Target, Peptidase E: MTAQAPTILATCGGLVPGEWSESRYGPLLVEALRLARVPATRRPRVLHVNTAGGDQRSLEGQELEAARIAGADAEHLRFFPHPNAPSLEAAVAGADVVWVSGGSVVNLLAVWRTHGFDSVLRDAWRRGVVLAGGSAGGLCWHTGGVTTSFGPTALAVADGLGLVPGSLAVHYDSDASRRPAYEAAVAGGLLAPGLALDEGTGVVYRDDGDGPVLVDIITERADGRVHRVEPGGSTPLDARLLPGISPTSDS

Starting binder, a nanobody (VHH): DVQLVESGGGLVQPGGSLRLSCAASGFTFSDYNMGWFRQAPGKEREFIGAISSNGGLAYYAVSEKGRFTISRDNSKNTLYLQMNSLRPEDTAVYYCAADSKAVPFTRPEDYDYWGQGTLVTVSS

Here is the predicted structure of the unmutated complex.
């Protein structure tokens, strides 16, 4: 099997309401599956990692149902009260996509570093596992960003995993504290220049040998924007609208 | 030896309906996702939608706005596009294409096999 180029998808998305189900995979999560380039002869395998929210079991139930509807096989890696797998390497190696849900990025990073999971993810990424996530699960791949991990007003953190050399802001059109905090941190040099995601948007990075670069800007909302933020100011970027997804009924 | 052959195109009045078919041969049809694209004169080839290899999931460009339905019959190696409420801006050559990945792509360059196209003209 030829390894894929290392790919990261950072989003402000994930699960969306289903018609009869509580949840289904939204277009941004389905895009992570598409990026994994899994052959049509088998089902994509998704490893859901919900560390940022404390491994909440209700979310796992939603993710299992959503994966079934999407034609994917879902598994979960937990850290509370202890890892639910004897080998973190094996758990990640079996996945086409690692999808990280949101919550506290600071708590997520602390737990992952304690278990060396950050190194496991970097190695899997280099071997072609798509790393992806929403909110904190998108931010964690960057050098830093703005977070509400300490309280309701967003603050900068600069000790992200650094797989992507820039910074990230999320919830940019829905949390009024994010934009001023992020612009100030970038202008002041606390955070590297980076991207800010409105709700329902995402960015794709690929490393074709010279480090990860931005290769796609996507949205599940026609009015969603991604913003490039530099010390001198910010610029909105156009995003490609993803297709809608529906189960087939009578055709 | 792979062939995809579209049929069912023609002239239709605005508000009308048309059903396109795509007959496939030379490959294991049930191993492929299938997509529909169109190209209006002077425009780039545009994704309409796709359907998973087992037929369980369909993917639609937002521009179709619920007017188009994609289906497939694996026992007949045939892909279908039902188009309703047609408008003059739907006038284009319509293509079927095959994609060997589990989640179909939306860009023409990611599809493995292509049909020759069938012309749909919507004229008042």

The site comprised target residues Val30 to Pro44, a helical patch at Ile69 and Ala70, and the stretch from Arg240 to Thr248. Binder CDR2 and the adjoining framework formed backbone hydrogen bonds along the strand in that last stretch, while CDR3 lay against the target helix bearing Leu33 and Arg34 and the loop after it. Numbering is sequential along each chain and follows no antibody scheme.

All structures and outcomes were computed by a prediction model, and none was confirmed experimentally. Each candidate was compared with the template, the best design up to that point.

## Tyr59 to Gln

Mutating binder Tyr59 to Gln in CDR2 was predicted to be strongly deleterious, and the starting design remained the template. The tyrosine had rested against Ile245 in the target strand, whereas the glutamine candidate could not be placed reliably on the target. Losing the aromatic cover over this hydrophobic residue may have contributed.

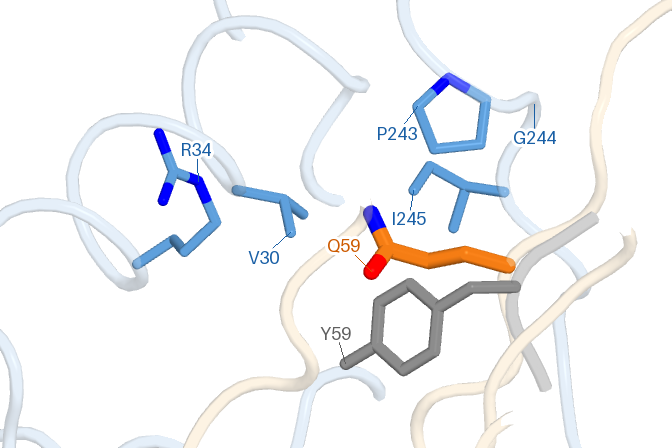
Binder Tyr59 to Gln, with the old side chain in gray, the new one in orange and target residues, including Arg34, Pro243 and Ile245, in blue. Only one of the repeated predictions is pictured each time, with dashes for its possible hydrogen bonds; the text follows the consensus of the predictions, so the two can differ.

## Gly56 to Ala

The candidate carrying Gly56 to Ala in CDR2 came out ahead in the prediction and became the template. Both residues hydrogen bonded through their backbone to target Thr248, so the contacts did not explain the gain. Alanine is less flexible than glycine and may have steadied the loop in a shape suited to this bonding.

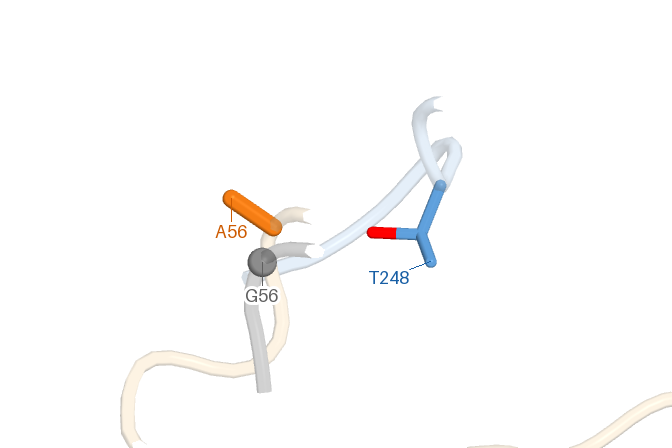
Binder Gly56 to Ala beside target Thr248.

## Ala58 to Asn

Ala58 to Asn, also in CDR2, came out far behind in the prediction and was discarded. The alanine backbone had paired with that of target Ser246, but with asparagine no dependable arrangement of the complex emerged. Asparagine generally favors turns over extended strands, which could have disturbed the pairing.

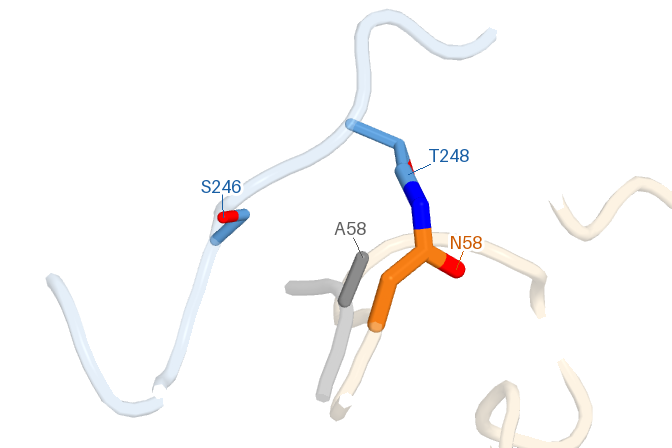
Binder Ala58 to Asn with target Ser246 and Thr248.

## Phe105 to Gly

In CDR3, Phe105 to Gly was predicted to be strongly beneficial and joined Ala56 in the template. The phenylalanine had lain against target Arg34 and Arg37, while glycine only grazed Arg34. Since the design improved with less contact here, the ring may have crowded the arginines, or glycine may have allowed a backbone shape that seated the rest of the loop better.

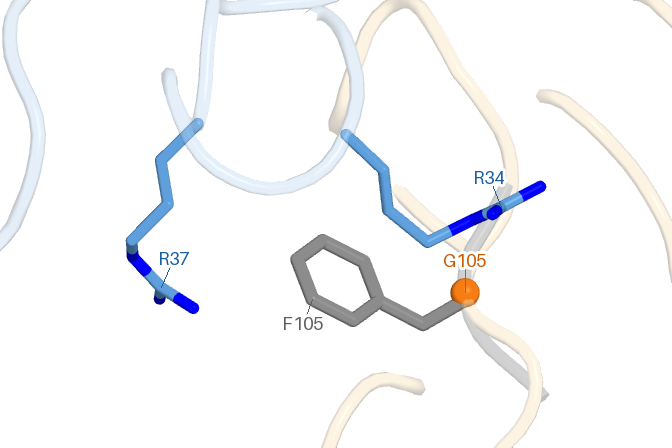
Binder Phe105 to Gly with target Arg34 and Arg37.

## Lys101 to Tyr

With Lys101 to Tyr in CDR3, the candidate came out behind in the prediction, so lysine stayed. Lysine had packed against target Arg37 despite their shared positive charge, and tyrosine kept the packing without the charge. Removing an apparent repulsion therefore did not help. The contacts left this unexplained, although a flexible chain may fit beside the arginine more easily than a rigid ring.

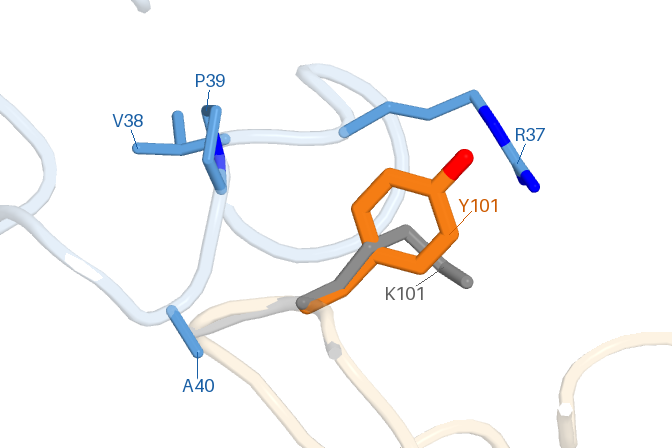
Binder Lys101 to Tyr alongside target residues Arg37 through Ala40.

## Asp31 to Tyr

The CDR1 mutation Asp31 to Tyr was predicted to be neutral and was not retained. In this template, aspartate made only glancing contact with target Ala40, as did tyrosine in its place. The position probably lay too near the rim of the interface for a negative charge or an aromatic ring to matter much.

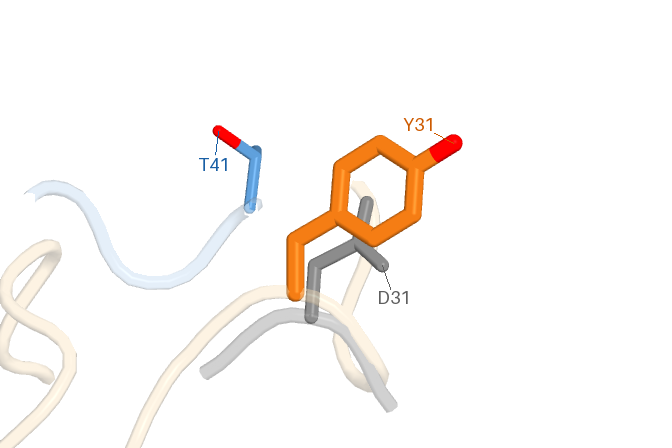
Binder Asp31 to Tyr near target Thr41.

## Thr106 to Gln

Thr106 to Gln in CDR3 came out level in the prediction, leaving the template unchanged. Both polar side chains hydrogen bonded to target Arg240 and lay against target Pro243. Nearby, the backbone of binder Pro104 lost its hydrogen bond to target Arg34 at no evident net cost. The longer amide thus appeared able to stand in for the hydroxyl.

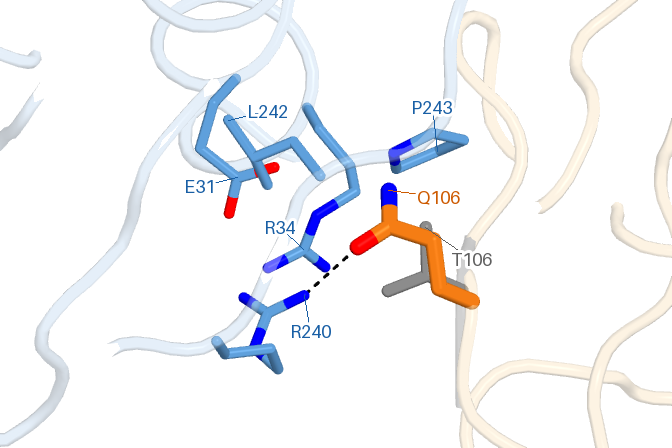
Binder Thr106 to Gln among target residues including Arg34, Arg240 and Pro243.

## Val103 to Leu

Changing Val103 to Leu in CDR3 was predicted to be strongly deleterious, and valine was kept. Valine had packed against both Leu33 and Arg34 of the target helix, whereas leucine retained only Leu33. Leucine is also hydrophobic, but it branches one carbon farther from the backbone, which suggested a mismatch of shape with this part of the helix.

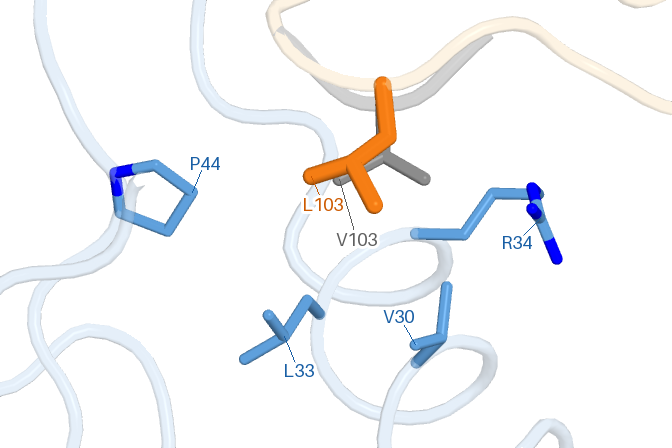
Binder Val103 to Leu with target Val30, Leu33, Arg34 and Pro44.

## Ala58 to Thr

Ala58 to Thr was predicted to be neutral, and the template kept alanine. Threonine preserved the backbone pairing with target Ser246 and added hydrogen bonds to target Thr248, which the backbone of binder Leu57 now also engaged. Such bonds may merely have replaced bonds to water. Threonine suits extended strands, a possible reason it was tolerated where the similarly sized asparagine was not.

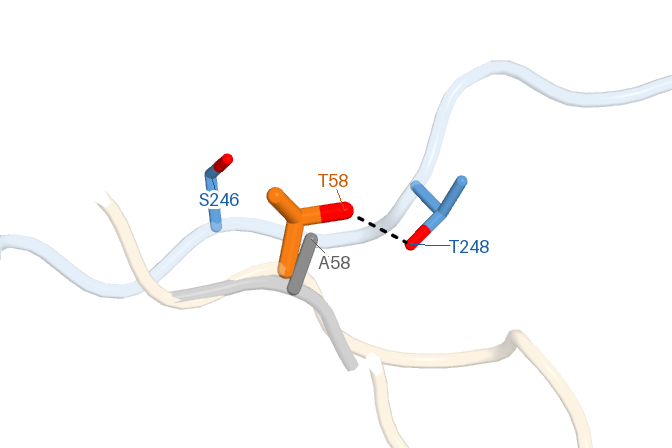
Binder Ala58 to Thr beside target Ser246 and Thr248.

## Asn33 to Ala

The candidate with Asn33 to Ala in CDR1 came out ahead in the prediction, and the mutation was carried forward with Ala56 and Gly105. Asparagine had made no consistent target contact, and alanine only brushed target Ala40. Binder Ser53, however, gained a hydrogen bond to the backbone of that same residue. The benefit may therefore have been indirect, with the smaller side chain letting CDR2 approach the target loop.

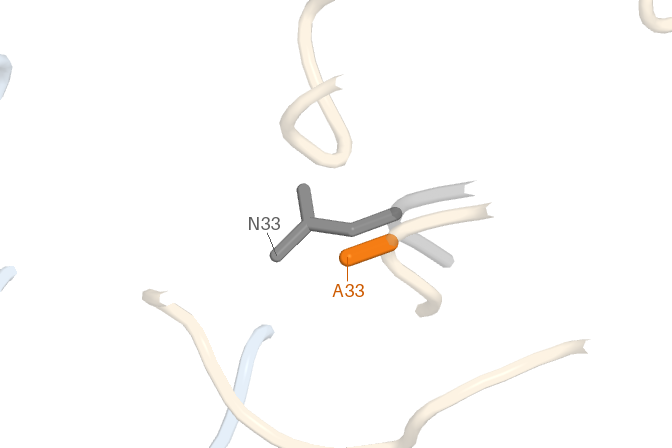
Binder Asn33 to Ala, with no target residue near enough to be drawn.

## Ile51 to Leu

In CDR2, Ile51 to Leu came out even with the template in the prediction and was not adopted. Either isomer scarcely reached target Thr248. Elsewhere, binder Ser53 and Ala56 gained packing against target Ala40 and Ala70, respectively, and binder Asn54 hydrogen bonded to the backbone of target Gly71. These additions brought no net advantage.

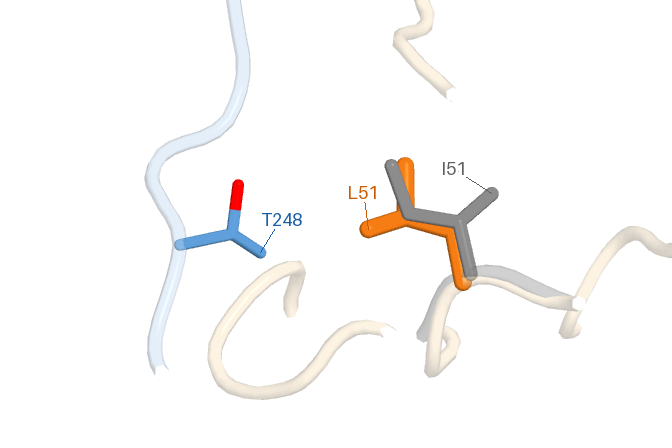
Binder Ile51 to Leu near target Thr248.

## Tyr59 to Asp

Tyr59 to Asp was predicted to be deleterious, so tyrosine remained. Aspartate kept the contact with target Ile245, added packing against target Pro243 and formed a salt bridge with target Arg34, but binder Ala56 lost a backbone hydrogen bond to target Thr248. Together with the glutamine result, this suggested that smaller polar side chains could not replace the broad ring, with the salt bridge perhaps compensating in part.

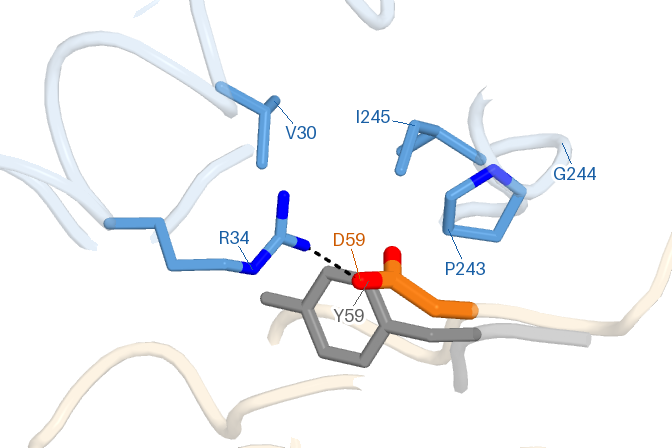
Binder Tyr59 to Asp among target residues including Arg34, Pro243 and Ile245.

## Gly55 to Arg

Mutating Gly55 to Arg in CDR2 was predicted to be neutral, and the template stood. The backbone hydrogen bond from this position to target Thr248 persisted, although neighboring binder Ala56 lost its pairing with the Thr248 backbone. The arginine side chain gained no contact, so its bulk and charge were probably accommodated in solvent.

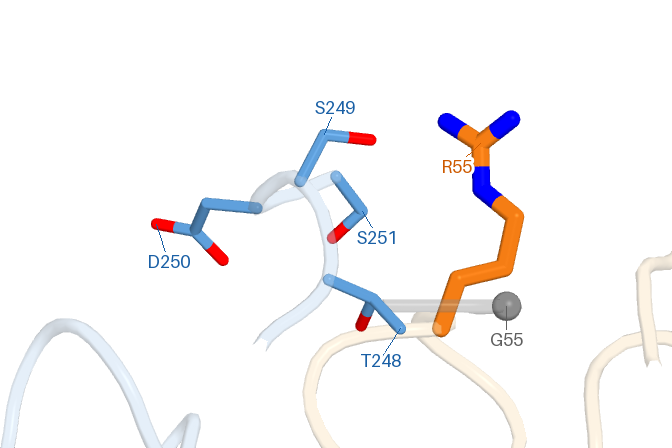
Binder Gly55 to Arg alongside target residues Thr248 through Ser251.

## Leu57 to Ser

The CDR2 candidate Leu57 to Ser came out level in the prediction and was set aside. Leucine had rested against target Ala70 and Pro247, while serine only skimmed target Ile69, Ala70, Ser246 and Thr248. Hydrophobic packing at this position thus appeared dispensable, perhaps because the backbone bonds on either side held the segment in place.

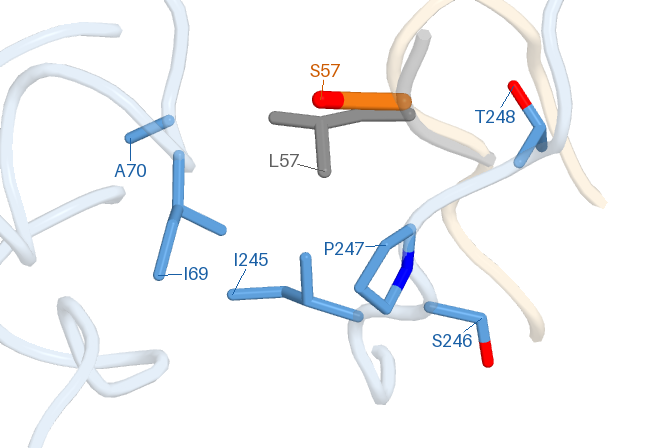
Binder Leu57 to Ser with target Ile69, Ala70 and Ile245 through Thr248.

## Ser100 to Asn

Ser100 to Asn in CDR3 was predicted to be neutral, and serine was retained. Each residue made the same main-chain hydrogen bond with the backbone of target Ala40. That interaction does not involve the side chain, which plausibly explained why one small polar residue served as well as another.

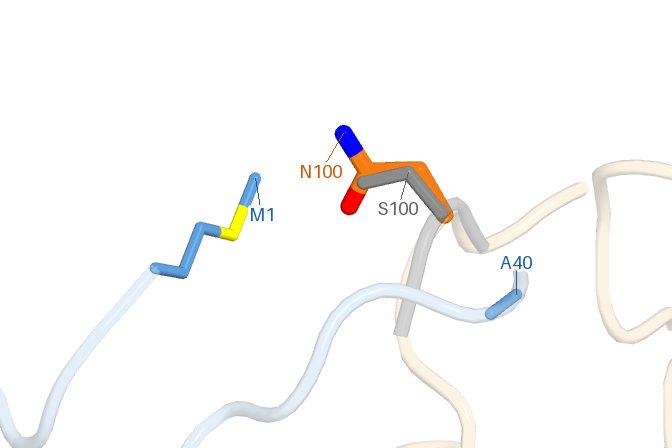
Binder Ser100 to Asn near target Met1 and Ala40.

## Val103 to Ile

With Val103 to Ile, the candidate came out about even in the prediction and did not replace the template. Isoleucine maintained the packing against target Leu33 and Arg34 and also reached target Pro44. Binder Ser53 gained packing against target Ala40, while binder Pro104 lost its backbone hydrogen bond to target Arg34. Isoleucine has the size of leucine but branches at the beta carbon like valine, so branching seemed to matter more than volume.

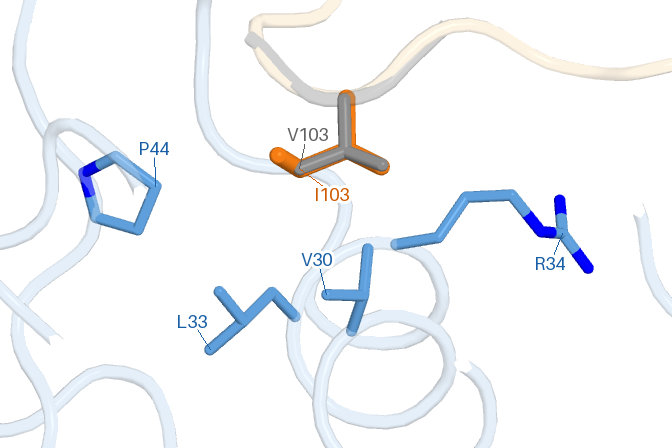
Binder Val103 to Ile with target Val30, Leu33, Arg34 and Pro44.

## Ala56 to Leu

Ala56 to Leu came out behind in the prediction, and alanine stayed. Leucine packed against target Gly71 but gave up the backbone hydrogen bonds that alanine had made with target Thr248. The larger side chain probably displaced the loop. Across glycine, alanine and leucine, a methyl group appeared to offer the best balance of restraint and fit.

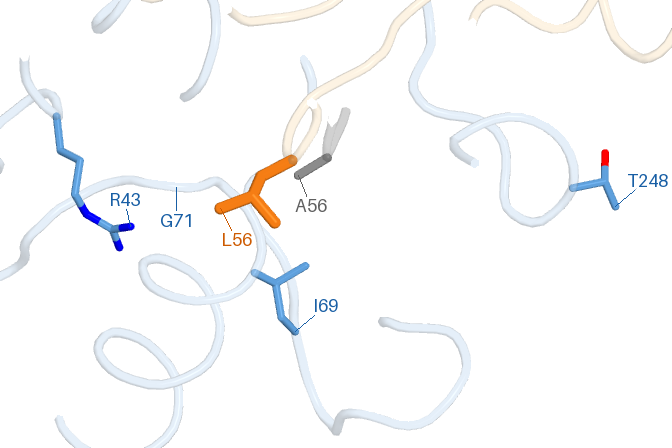
Binder Ala56 to Leu with target Arg43, Ile69, Gly71 and Thr248.

## Final design and site preferences

The best design combined Asn33 to Ala, Gly56 to Ala and Phe105 to Gly. It came out far ahead of the starting nanobody in the prediction, and its interface was modelled with confidence.

Final binder: DVQLVESGGGLVQPGGSLRLSCAASGFTFSDYAMGWFRQAPGKEREFIGAISSNGALAYYAVSEKGRFTISRDNSKNTLYLQMNSLRPEDTAVYYCAADSKAVPGTRPEDYDYWGQGTLVTVSS

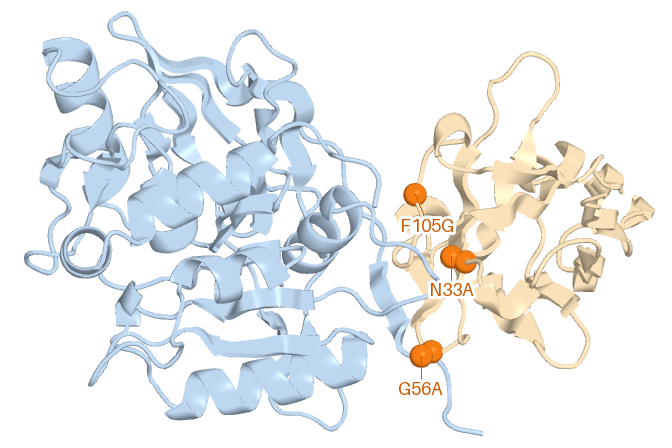
The whole final complex, with the target in pale blue, the binder in pale orange and side chains that differ from the start as orange spheres.

The predictions favored a binder anchored by backbone hydrogen bonds in two regions. Binder Ala56, Ala58 and Tyr60 paired with target Thr248, Ser246 and Gly244, while binder Ser100 and Ala102 paired with target Ala40 and Val38. Along the target strand, the preferred binder side chains were alanine at 56, alanine or threonine at 58, and tyrosine at 59 over target Ile245. In CDR3, they were a beta-branched hydrophobic residue at 103 against target Leu33 and Arg34, glycine over phenylalanine at 105, and lysine over tyrosine at 101. Alanine was also favored at binder position 33, where it accompanied a hydrogen bond from binder Ser53 to the target loop.

Binder positions 31, 51, 55, 57, 100 and 106 each tolerated the one alternative tried. The predictions disfavored leucine at 56 or 103, asparagine at 58, and glutamine or aspartate at 59. Overall, they favored side chains that fitted around the backbone pairing, whereas extra contacts or better matched charges did not by themselves improve predicted binding.